The target is a small-conductance mechanosensitive channel from Paracoccaceae, or possibly one domain of it, with this sequence: MPNSEIWNQVITNYSVYDTRRAEWTFGVGYGSNLAEAERVIRDTILSDERSKTEPEPFIQVNNLGESSVDFLVRVWVSSADHFQYQADMKRKVKEALDANGIEIPFPARTLYQVGPE

The binder is a nanobody, numbered sequentially along its chain, and it starts as: QVQLVESGGGLVQAGASLRLSCAASGSLLSYKKSMFGWYRQAPGKQRELVAAIISEGRSINYADSVKGRFTISRDRAKNMVYLQMNSLKPEDTAVYYCNFVAYTPDYLHKSWGQGTQVTVSS

Structure prediction before any mutation:
Amino acid sequence: MPNSEIWNQVITNYSVYDTRRAEWTFGVGYGSNLAEAERVIRDTILSDERSKTEPEPFIQVNNLGESSVDFLVRVWVSSADHFQYQADMKRKVKEALDANGIEIPFPARTLYQVGPE
Amino acid sequence: QVQLVESGGGLVQAGASLRLSCAASGSLLSYKKSMFGWYRQAPGKQRELVAAIISEGRSINYADSVKGRFTISRDRAKNMVYLQMNSLKPEDTAVYYCNFVAYTPDYLHKSWGQGTQVTVSS
Repeated sequence: MPNSEIWNQVITNYSVYDTRRAEWTFGVGYGSNLAEAERVIRDTILSDERSKTEPEPFIQVNNLGESSVDFLVRVWVSSADHFQYQADMKRKVKEALDANGIEIPFPARTLYQVGPE
Repeated sequence: QVQLVESGGGLVQAGASLRLSCAASGSLLSYKKSMFGWYRQAPGKQRELVAAIISEGRSINYADSVKGRFTISRDRAKNMVYLQMNSLKPEDTAVYYCNFVAYTPDYLHKSWGQGTQVTVSS
């Protein structure tokens, strides 16, 4: 038992070294359905093959702003994919929220105004 | 921290009503940037948000599956949060959890209750 547990811990540590964490904040309007917003974000993440499921994607409301309810999102991806994935997924999630009728207030100034509008 | 204790679960027939209660205590209960929520977890499924009171009532939120049937409410004087569940369906069978979050600038203060079982027979 002890040797098995030590070996499993070592294997887990090695797998962490091959990945990096992507992280975003996505704001939705206070009138939005939070369960639907979470589902849309989760489905968008899980539709991208680069998204790792171990560790599981983290999606939670982490701030209540002046005009938005802010979701913190964290997903592990391969180190090689990290840069492009972070840029792609920021856009994909915002587009998915919009396509599902979820109000997206303009963010205060987190990642600059590069969106379609 | 905030402590939460759920009660009011049980076995009921489809179409019946049930009222869940959540007794809350702790110094952060008056924090304005906060959320009281009811979540549920059915066997083999992920825990999901059912209803929430956000920022002391600035917004009240319901999952689509319960909208029109469930009502969340809060009695601030008694530090109680309620979930009135009407027109219950077998699909509502789950463990129901009370949740409180205070969104401070430095840290999220999350509290969960132990859960109360709701079983709806057809």

The site of interest on the target combines a loop running from Tyr30 to Asn33, a helix bearing Leu34, Ala35, Glu36, Glu38 and Arg42, and a strand from Ile59 to Leu64, flanked by Glu56 and Glu66. It offers hydrophobic side chains, backbone groups that can form hydrogen bonds, and more acidic residues than basic ones.

Every structure and binding effect described here is predicted by computation, not measured. Each step makes one or more replacements in the best design so far, called the incumbent. The first incumbent is the starting nanobody, which has no reliable placement on the target.

Step 1 makes Ser59Asn in the binder's CDR2, exchanging a small hydroxyl side chain for a longer amide. Without a reliable placement, the serine has no identifiable partner. The variant comes out behind in the prediction. It is no more settled than the starting design, so contacts cannot explain the loss.

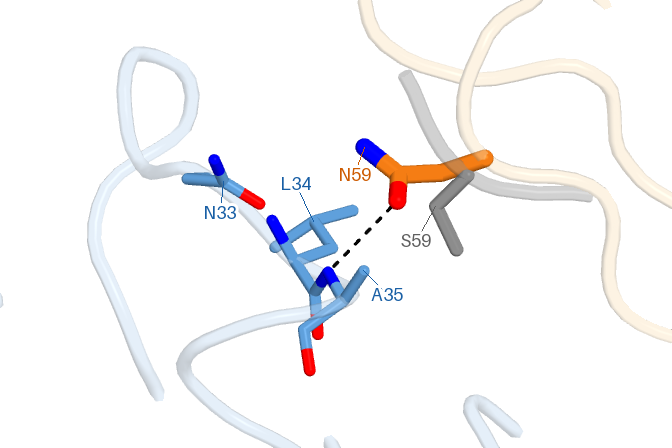
Ser59Asn is shown near target Asn33, Leu34 and Ala35, with the old binder laid onto the new pose, the old side chain gray, the new one orange and target residues blue. Dashes in these pictures mark polar contacts in a single prediction; some don't hold up in repeat predictions, and the text doesn't count them.

Step 2 tries Met35Leu in CDR1, where the methionine likewise has no assignable contacts. The prediction puts it behind the incumbent. Leucine keeps the hydrophobic character in a branched, less flexible form, but no dependable binding mode emerges.

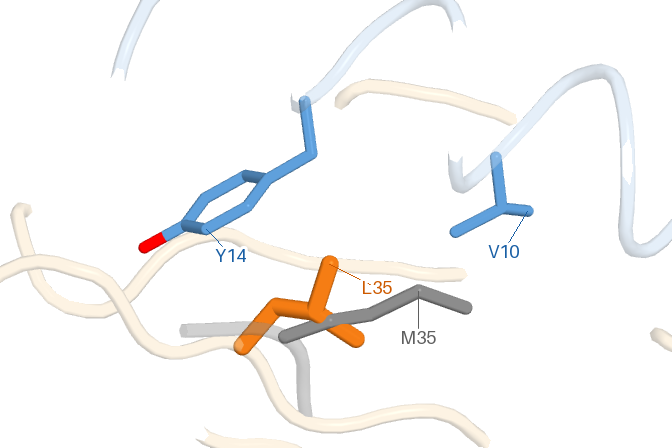
Met35Leu appears with target Val10 and Tyr14, the old binder superimposed on the new pose.

Step 3 combines Ser34Asn/Tyr103Phe/Leu108Phe, changing one residue in CDR1 and two in CDR3, none with an established partner. The combination comes out behind. The phenylalanines offer nonpolar rings for packing, yet the placement stays uncertain, and the loss cannot be assigned to any one replacement.

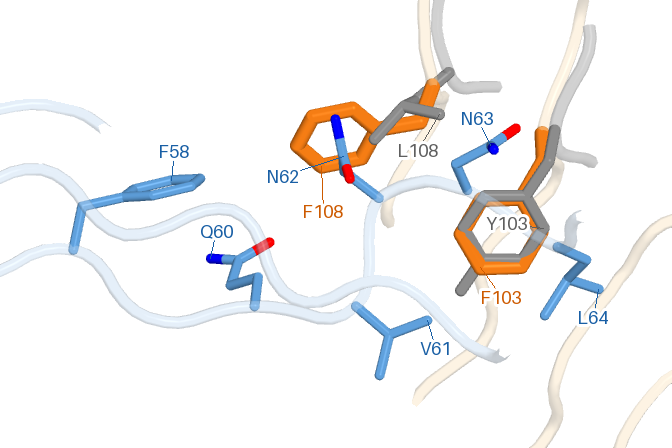
Tyr103Phe and Leu108Phe are drawn with target Phe58 and the stretch from Gln60 to Leu64.

Step 4 applies Ser59Arg/Asn61Thr/Tyr103Met across CDR2 and CDR3, again at residues whose contacts are unknown. This variant falls behind in the prediction. It adds a positive charge and trades an aromatic ring for a flexible chain, without giving the nanobody a definite place to sit.

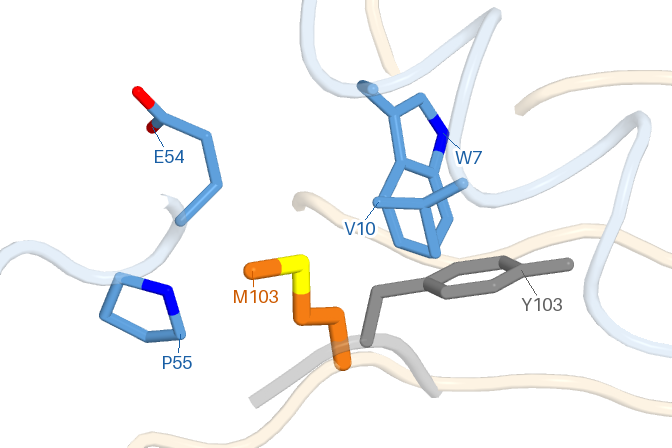
Tyr103Met is shown with target Trp7, Val10, Glu54 and Pro55, the old binder overlaid on the new pose.

Step 5 changes the same CDR3 tyrosine alone, with Tyr103Ile. It comes out behind the incumbent. The pose remains unresolved, so there is no telling whether the missing ring, the missing hydroxyl or the new branching matters.

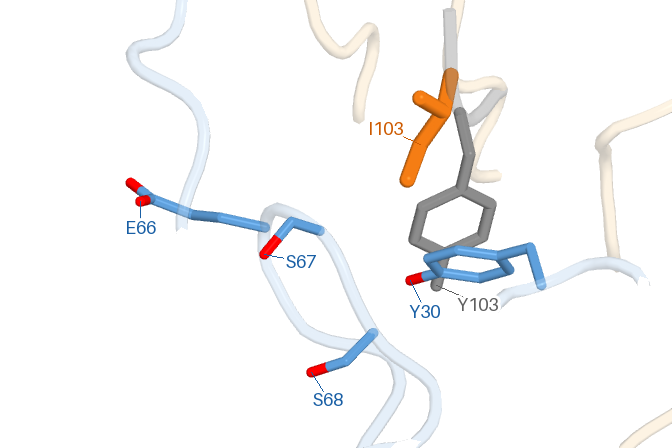
Tyr103Ile appears beside target Tyr30, Glu66, Ser67 and Ser68, with the old binder fitted onto the new pose.

Step 6 makes Lys33Ala in CDR1, cutting a long, charged side chain with no defined partner down to a methyl group. The prediction places the variant behind. Neither version docks convincingly, which leaves the cause open.

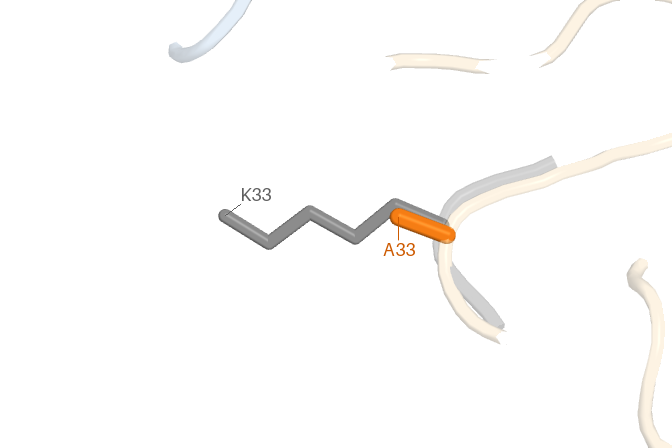
Lys33Ala is shown with the old binder laid onto the new pose and no target residue near enough to draw.

Step 7 brings Lys33Tyr/Ile54Tyr/Arg58Ser to CDR1 and CDR2, where the old residues still have no known contacts. The set comes out behind. Tyrosine is common in antibody interfaces, but adding two while removing two positive charges produces no trustworthy pose here.

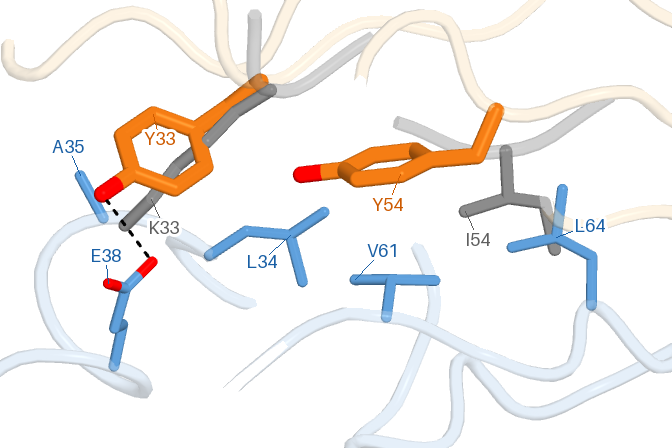
Ile54Tyr and Lys33Tyr are drawn with target Leu34, Ala35, Glu38, Val61 and Leu64, the old binder superimposed on the new pose.

Step 8 tries Ser34Phe, putting a large ring in place of a small CDR1 residue of unknown role. It lands behind in the prediction, and the starting sequence remains the incumbent. The placement is too uncertain to suggest a reason.

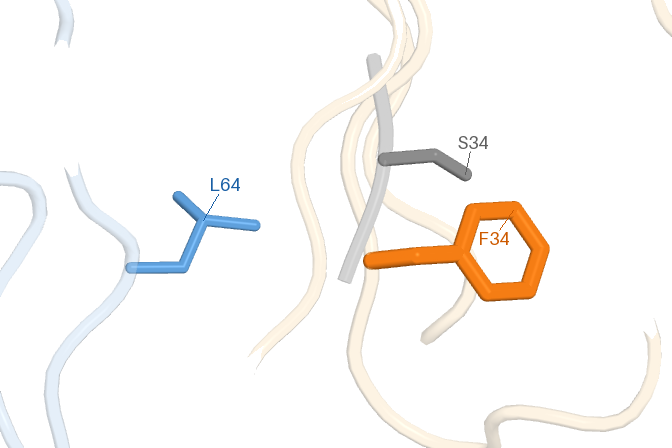
Ser34Phe is shown with target Leu64.

Step 9 makes Gly57Asn/Val101Met/Tyr103Lys, one replacement in CDR2 and two in CDR3, at residues without assigned partners. The variant comes out far ahead in the prediction and becomes the incumbent, carrying all three forward.

The nanobody now has a defined pose. Its Asn57 forms a hydrogen bond to the backbone of target Tyr30, Met101 rests against target Val61 and Asn62, and Lys103 only grazes target Asn63 and Leu64. CDR2 thus meets the loop while CDR3 meets the strand. Methionine may reach a surface that valine cannot, or removing the tyrosine may let CDR3 settle, but the three changes arrive together and none can be given the credit alone.

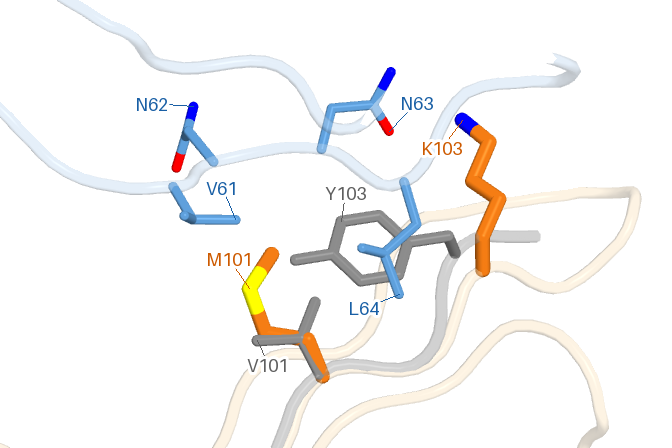
Tyr103Lys and Val101Met appear with target Val61, Asn62, Asn63 and Leu64, the old binder overlaid on the new pose.

Step 10 makes Lys110Ala in CDR3, where the lysine donates a hydrogen bond to target Asn62. The result is behind the new incumbent. Alanine keeps no consistent contact with the target, which suggests that this position needs both length and a polar tip to reach the strand.

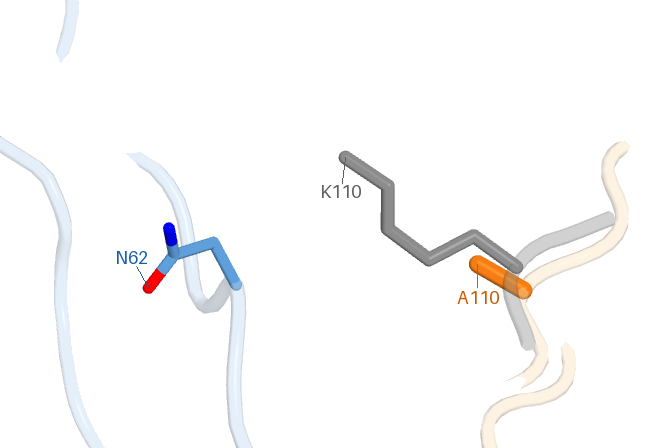
Lys110Ala is drawn with target Asn62.

Step 11 reverses a charge in CDR2 with Arg58Asp. The arginine has no persistent contact with the target. The variant comes out far behind in the prediction. Aspartate has no such contact either, so direct interactions do not explain the drop. It may be repelled at a distance by the acidic site, or it may alter the shape of CDR2 between two residues that do touch the target.

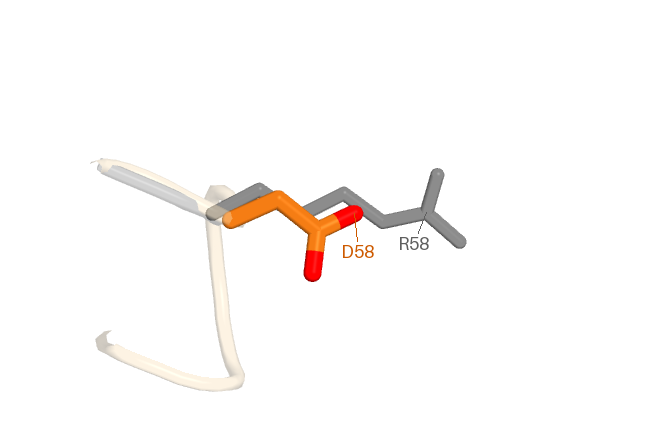
Arg58Asp is shown with no target residue close enough to be drawn.

Step 12 tries Asn57Asp, replacing the amide that bonds to the backbone of target Tyr30 with a carboxylate of similar shape. The prediction puts it behind. Asp57 merely brushes target Tyr30 and Gly31, although the binder's framework Gln46 gains a hydrogen bond to target Glu56. A likely reason is that a carboxylate is costly to strip of water and, unlike an amide, cannot donate a hydrogen bond to a backbone carbonyl in return.

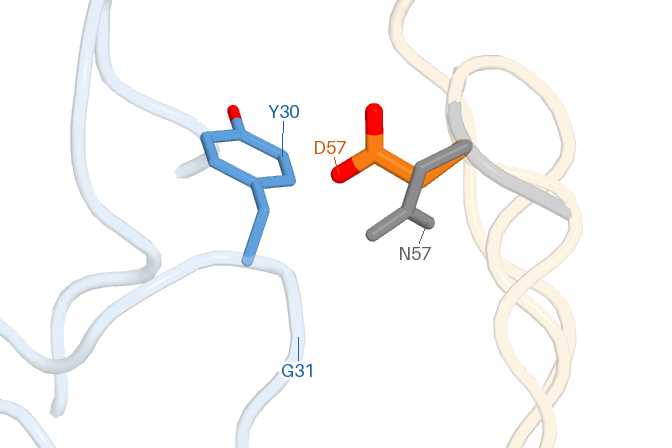
Asn57Asp appears beside target Tyr30 and Gly31.

Step 13 returns to Ser59Asn, now in a design where the serine forms a hydrogen bond to the backbone of target Tyr30. It comes out ahead in the prediction, and Asn59 joins the incumbent.

The asparagine bonds to the backbone of target Tyr30 and Ser32 and lies against Gly31. Nearby, the binder's Asn61 exchanges a hydrogen bond to the backbone of target Ser32 for one to that of Ala35. The longer amide seems to span the target loop better than serine does. The same replacement lost in step 1, probably because it helps only once CDR2 is held against this loop.

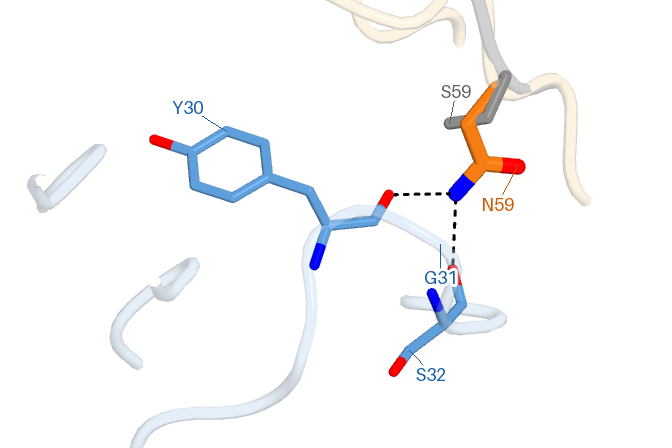
Ser59Asn is drawn with target Tyr30, Gly31 and Ser32.

Step 14 makes Met101Leu in CDR3, where methionine sits against target Val61 and Asn62. The two designs come out about level, and the incumbent stays. Leucine keeps the packing with Val61 but not with Asn62. Elsewhere, binder Lys110 gains a hydrogen bond to target Gln60, and binder Gln46 loses one to target Arg42. Covering Val61 may be the main job here, and either hydrophobic side chain appears able to do it.

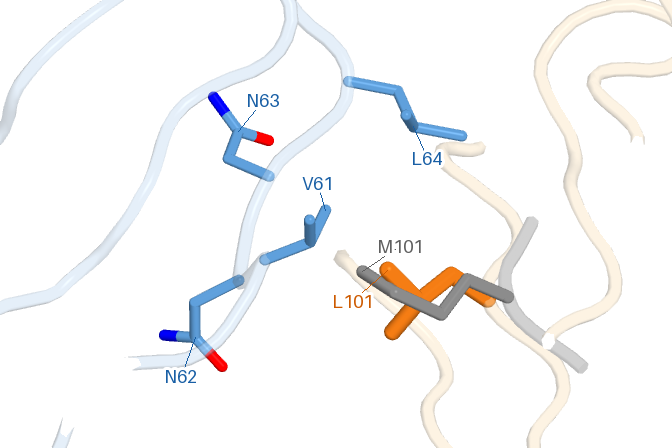
Met101Leu is shown against target Val61, Asn62, Asn63 and Leu64.

Step 15 tries Lys33Met in CDR1. The lysine lies along target Leu64 and forms hydrogen bonds to target Tyr30 and the backbone of Gly65. The variant falls behind in the prediction. Methionine packs against Tyr30 and Leu64 but makes neither bond, and binder Asn57 also loses its bond to the Tyr30 backbone. Since the two side chains are similar in length, lysine's charged amino group is probably what is missed.

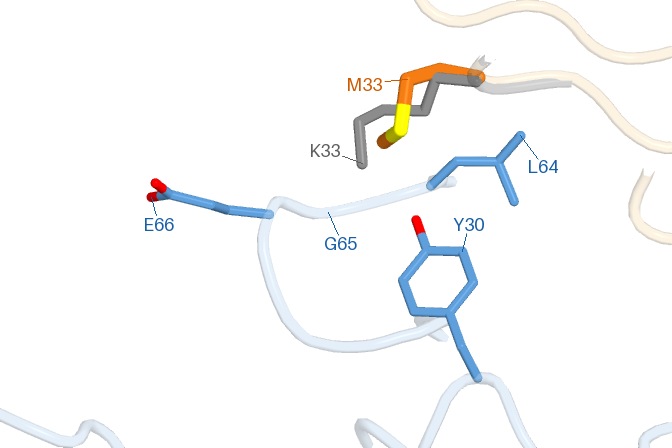
Lys33Met appears with target Tyr30, Leu64, Gly65 and Glu66.

Step 16 makes Glu56Ile at a CDR2 residue that only skims target Tyr30. The prediction is essentially unchanged, so the glutamate is retained. Isoleucine does pack against Tyr30, and binder Met101 adds contact with target Leu64. However, binder Lys33 loses its bond to the backbone of target Gly65, and binder Gln46 its bond to target Arg42. The gains and losses may simply cancel.

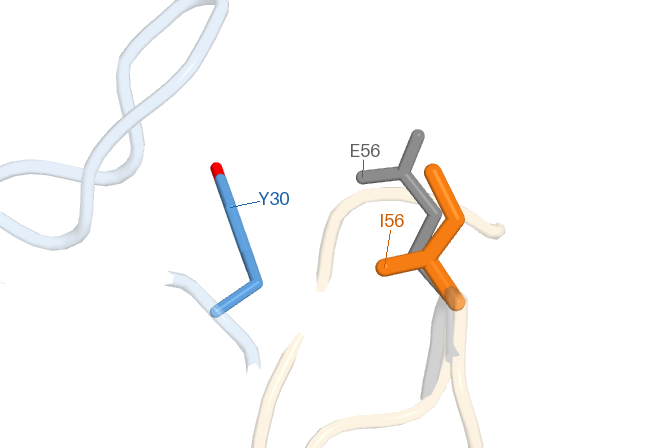
Glu56Ile is drawn beside target Tyr30.

Step 17 tries Asn57Val, where the asparagine both leans on target Tyr30 and bonds to its backbone. It comes out about even with the incumbent and is not adopted. Valine keeps the packing without the hydrogen bond, so that bond appears dispensable. This also suggests that aspartate lost in step 12 through its charge and poor contact more than through the missing bond.

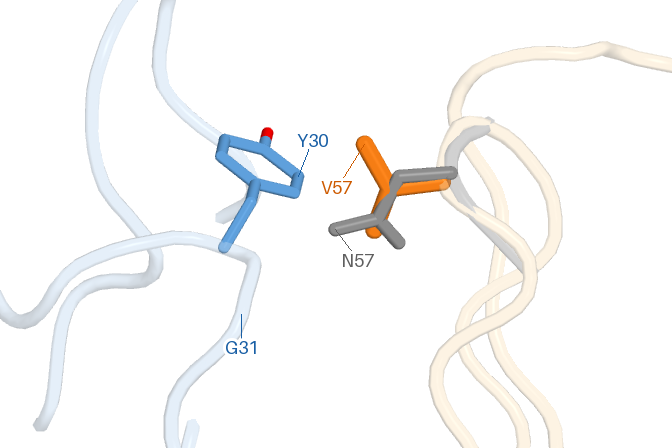
Asn57Val is shown with target Tyr30 and Gly31.

Step 18 combines Asn57Leu/Asn59Ser/Met101Leu. In the incumbent, the two asparagines hold the target loop from Tyr30 to Ser32, and the methionine covers target Val61 and Asn62. The combination comes out behind in the prediction.

Leu57 still packs against Tyr30 and Leu101 against Val61, but Ser59 hardly reaches Tyr30, and binder Asn61 loses its bond to the backbone of target Ala35. New packing by binder Met35 on target Val61 and binder Trp112 on target Gln60 does not make up the difference. Steps 13 and 14 make the return to serine the leading suspect, although leucine at position 57 is never tested alone.

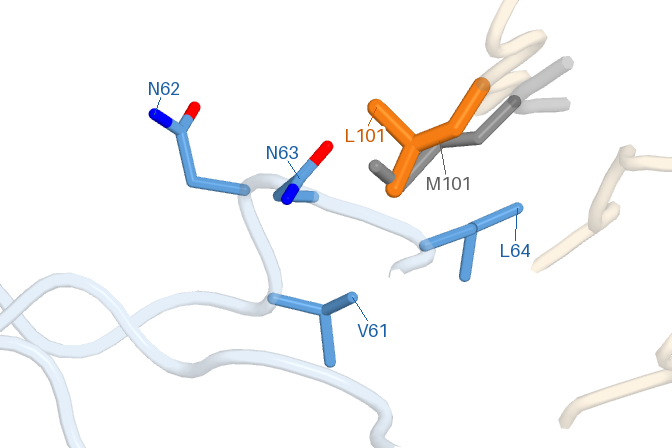
Met101Leu appears with the target strand from Val61 to Leu64.

The best design overall is the one from step 13, carrying Gly57Asn/Ser59Asn/Val101Met/Tyr103Lys. It comes out far ahead of the start in the prediction, with a confidently modelled interface, and its sequence is: QVQLVESGGGLVQAGASLRLSCAASGSLLSYKKSMFGWYRQAPGKQRELVAAIISENRNINYADSVKGRFTISRDRAKNMVYLQMNSLKPEDTAVYYCNFMAKTPDYLHKSWGQGTQVTVSS

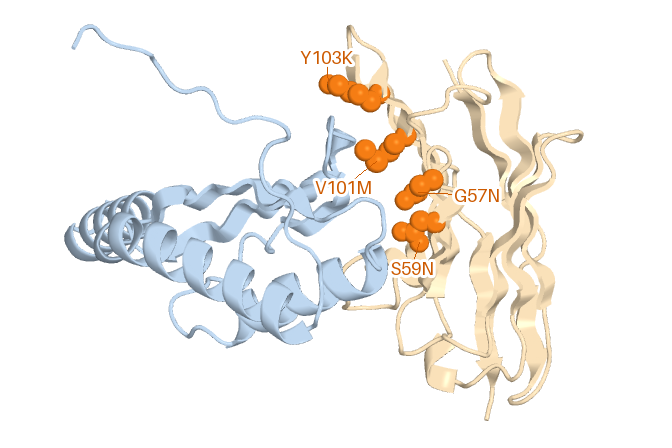
The whole final complex is shown with the target pale blue, the binder pale orange and the side chains that differ from the start as orange spheres.

The predictions favor a binder that holds the target's Tyr30 loop and its Val61 to Leu64 strand together. At the loop, they favor asparagine at binder position 59, whose amide reaches the target backbone, and a neutral residue at 57, either asparagine or valine, to rest against Tyr30. At the strand, they favor methionine or leucine at binder position 101 over target Val61, and lysine at 110 reaching target Asn62. Lysine at binder position 33 links the two regions. Lys103 belongs to the set that establishes the pose, but it touches little and its own contribution is unknown.

Other binder residues complete the modelled interface. Met35, Leu49 and Ile54 gather around target Leu34, Asn61 bonds to the backbone of the helix, and Leu108 lies against target Asn63. Framework residues Gln46, Tyr62 and Asp64 add hydrogen bonds, though Asp64 sits close to the like charge of target Glu36.

The predictions disfavor aspartate at binder position 57 and especially at 58, the loss of the lysine amino group at 33 or 110, and serine at 59 once the pose is established. Extra hydrophobic contact with target Tyr30, offered from position 33 or 56, brings no predicted gain in binding, and in both cases it comes at the cost of hydrogen bonds.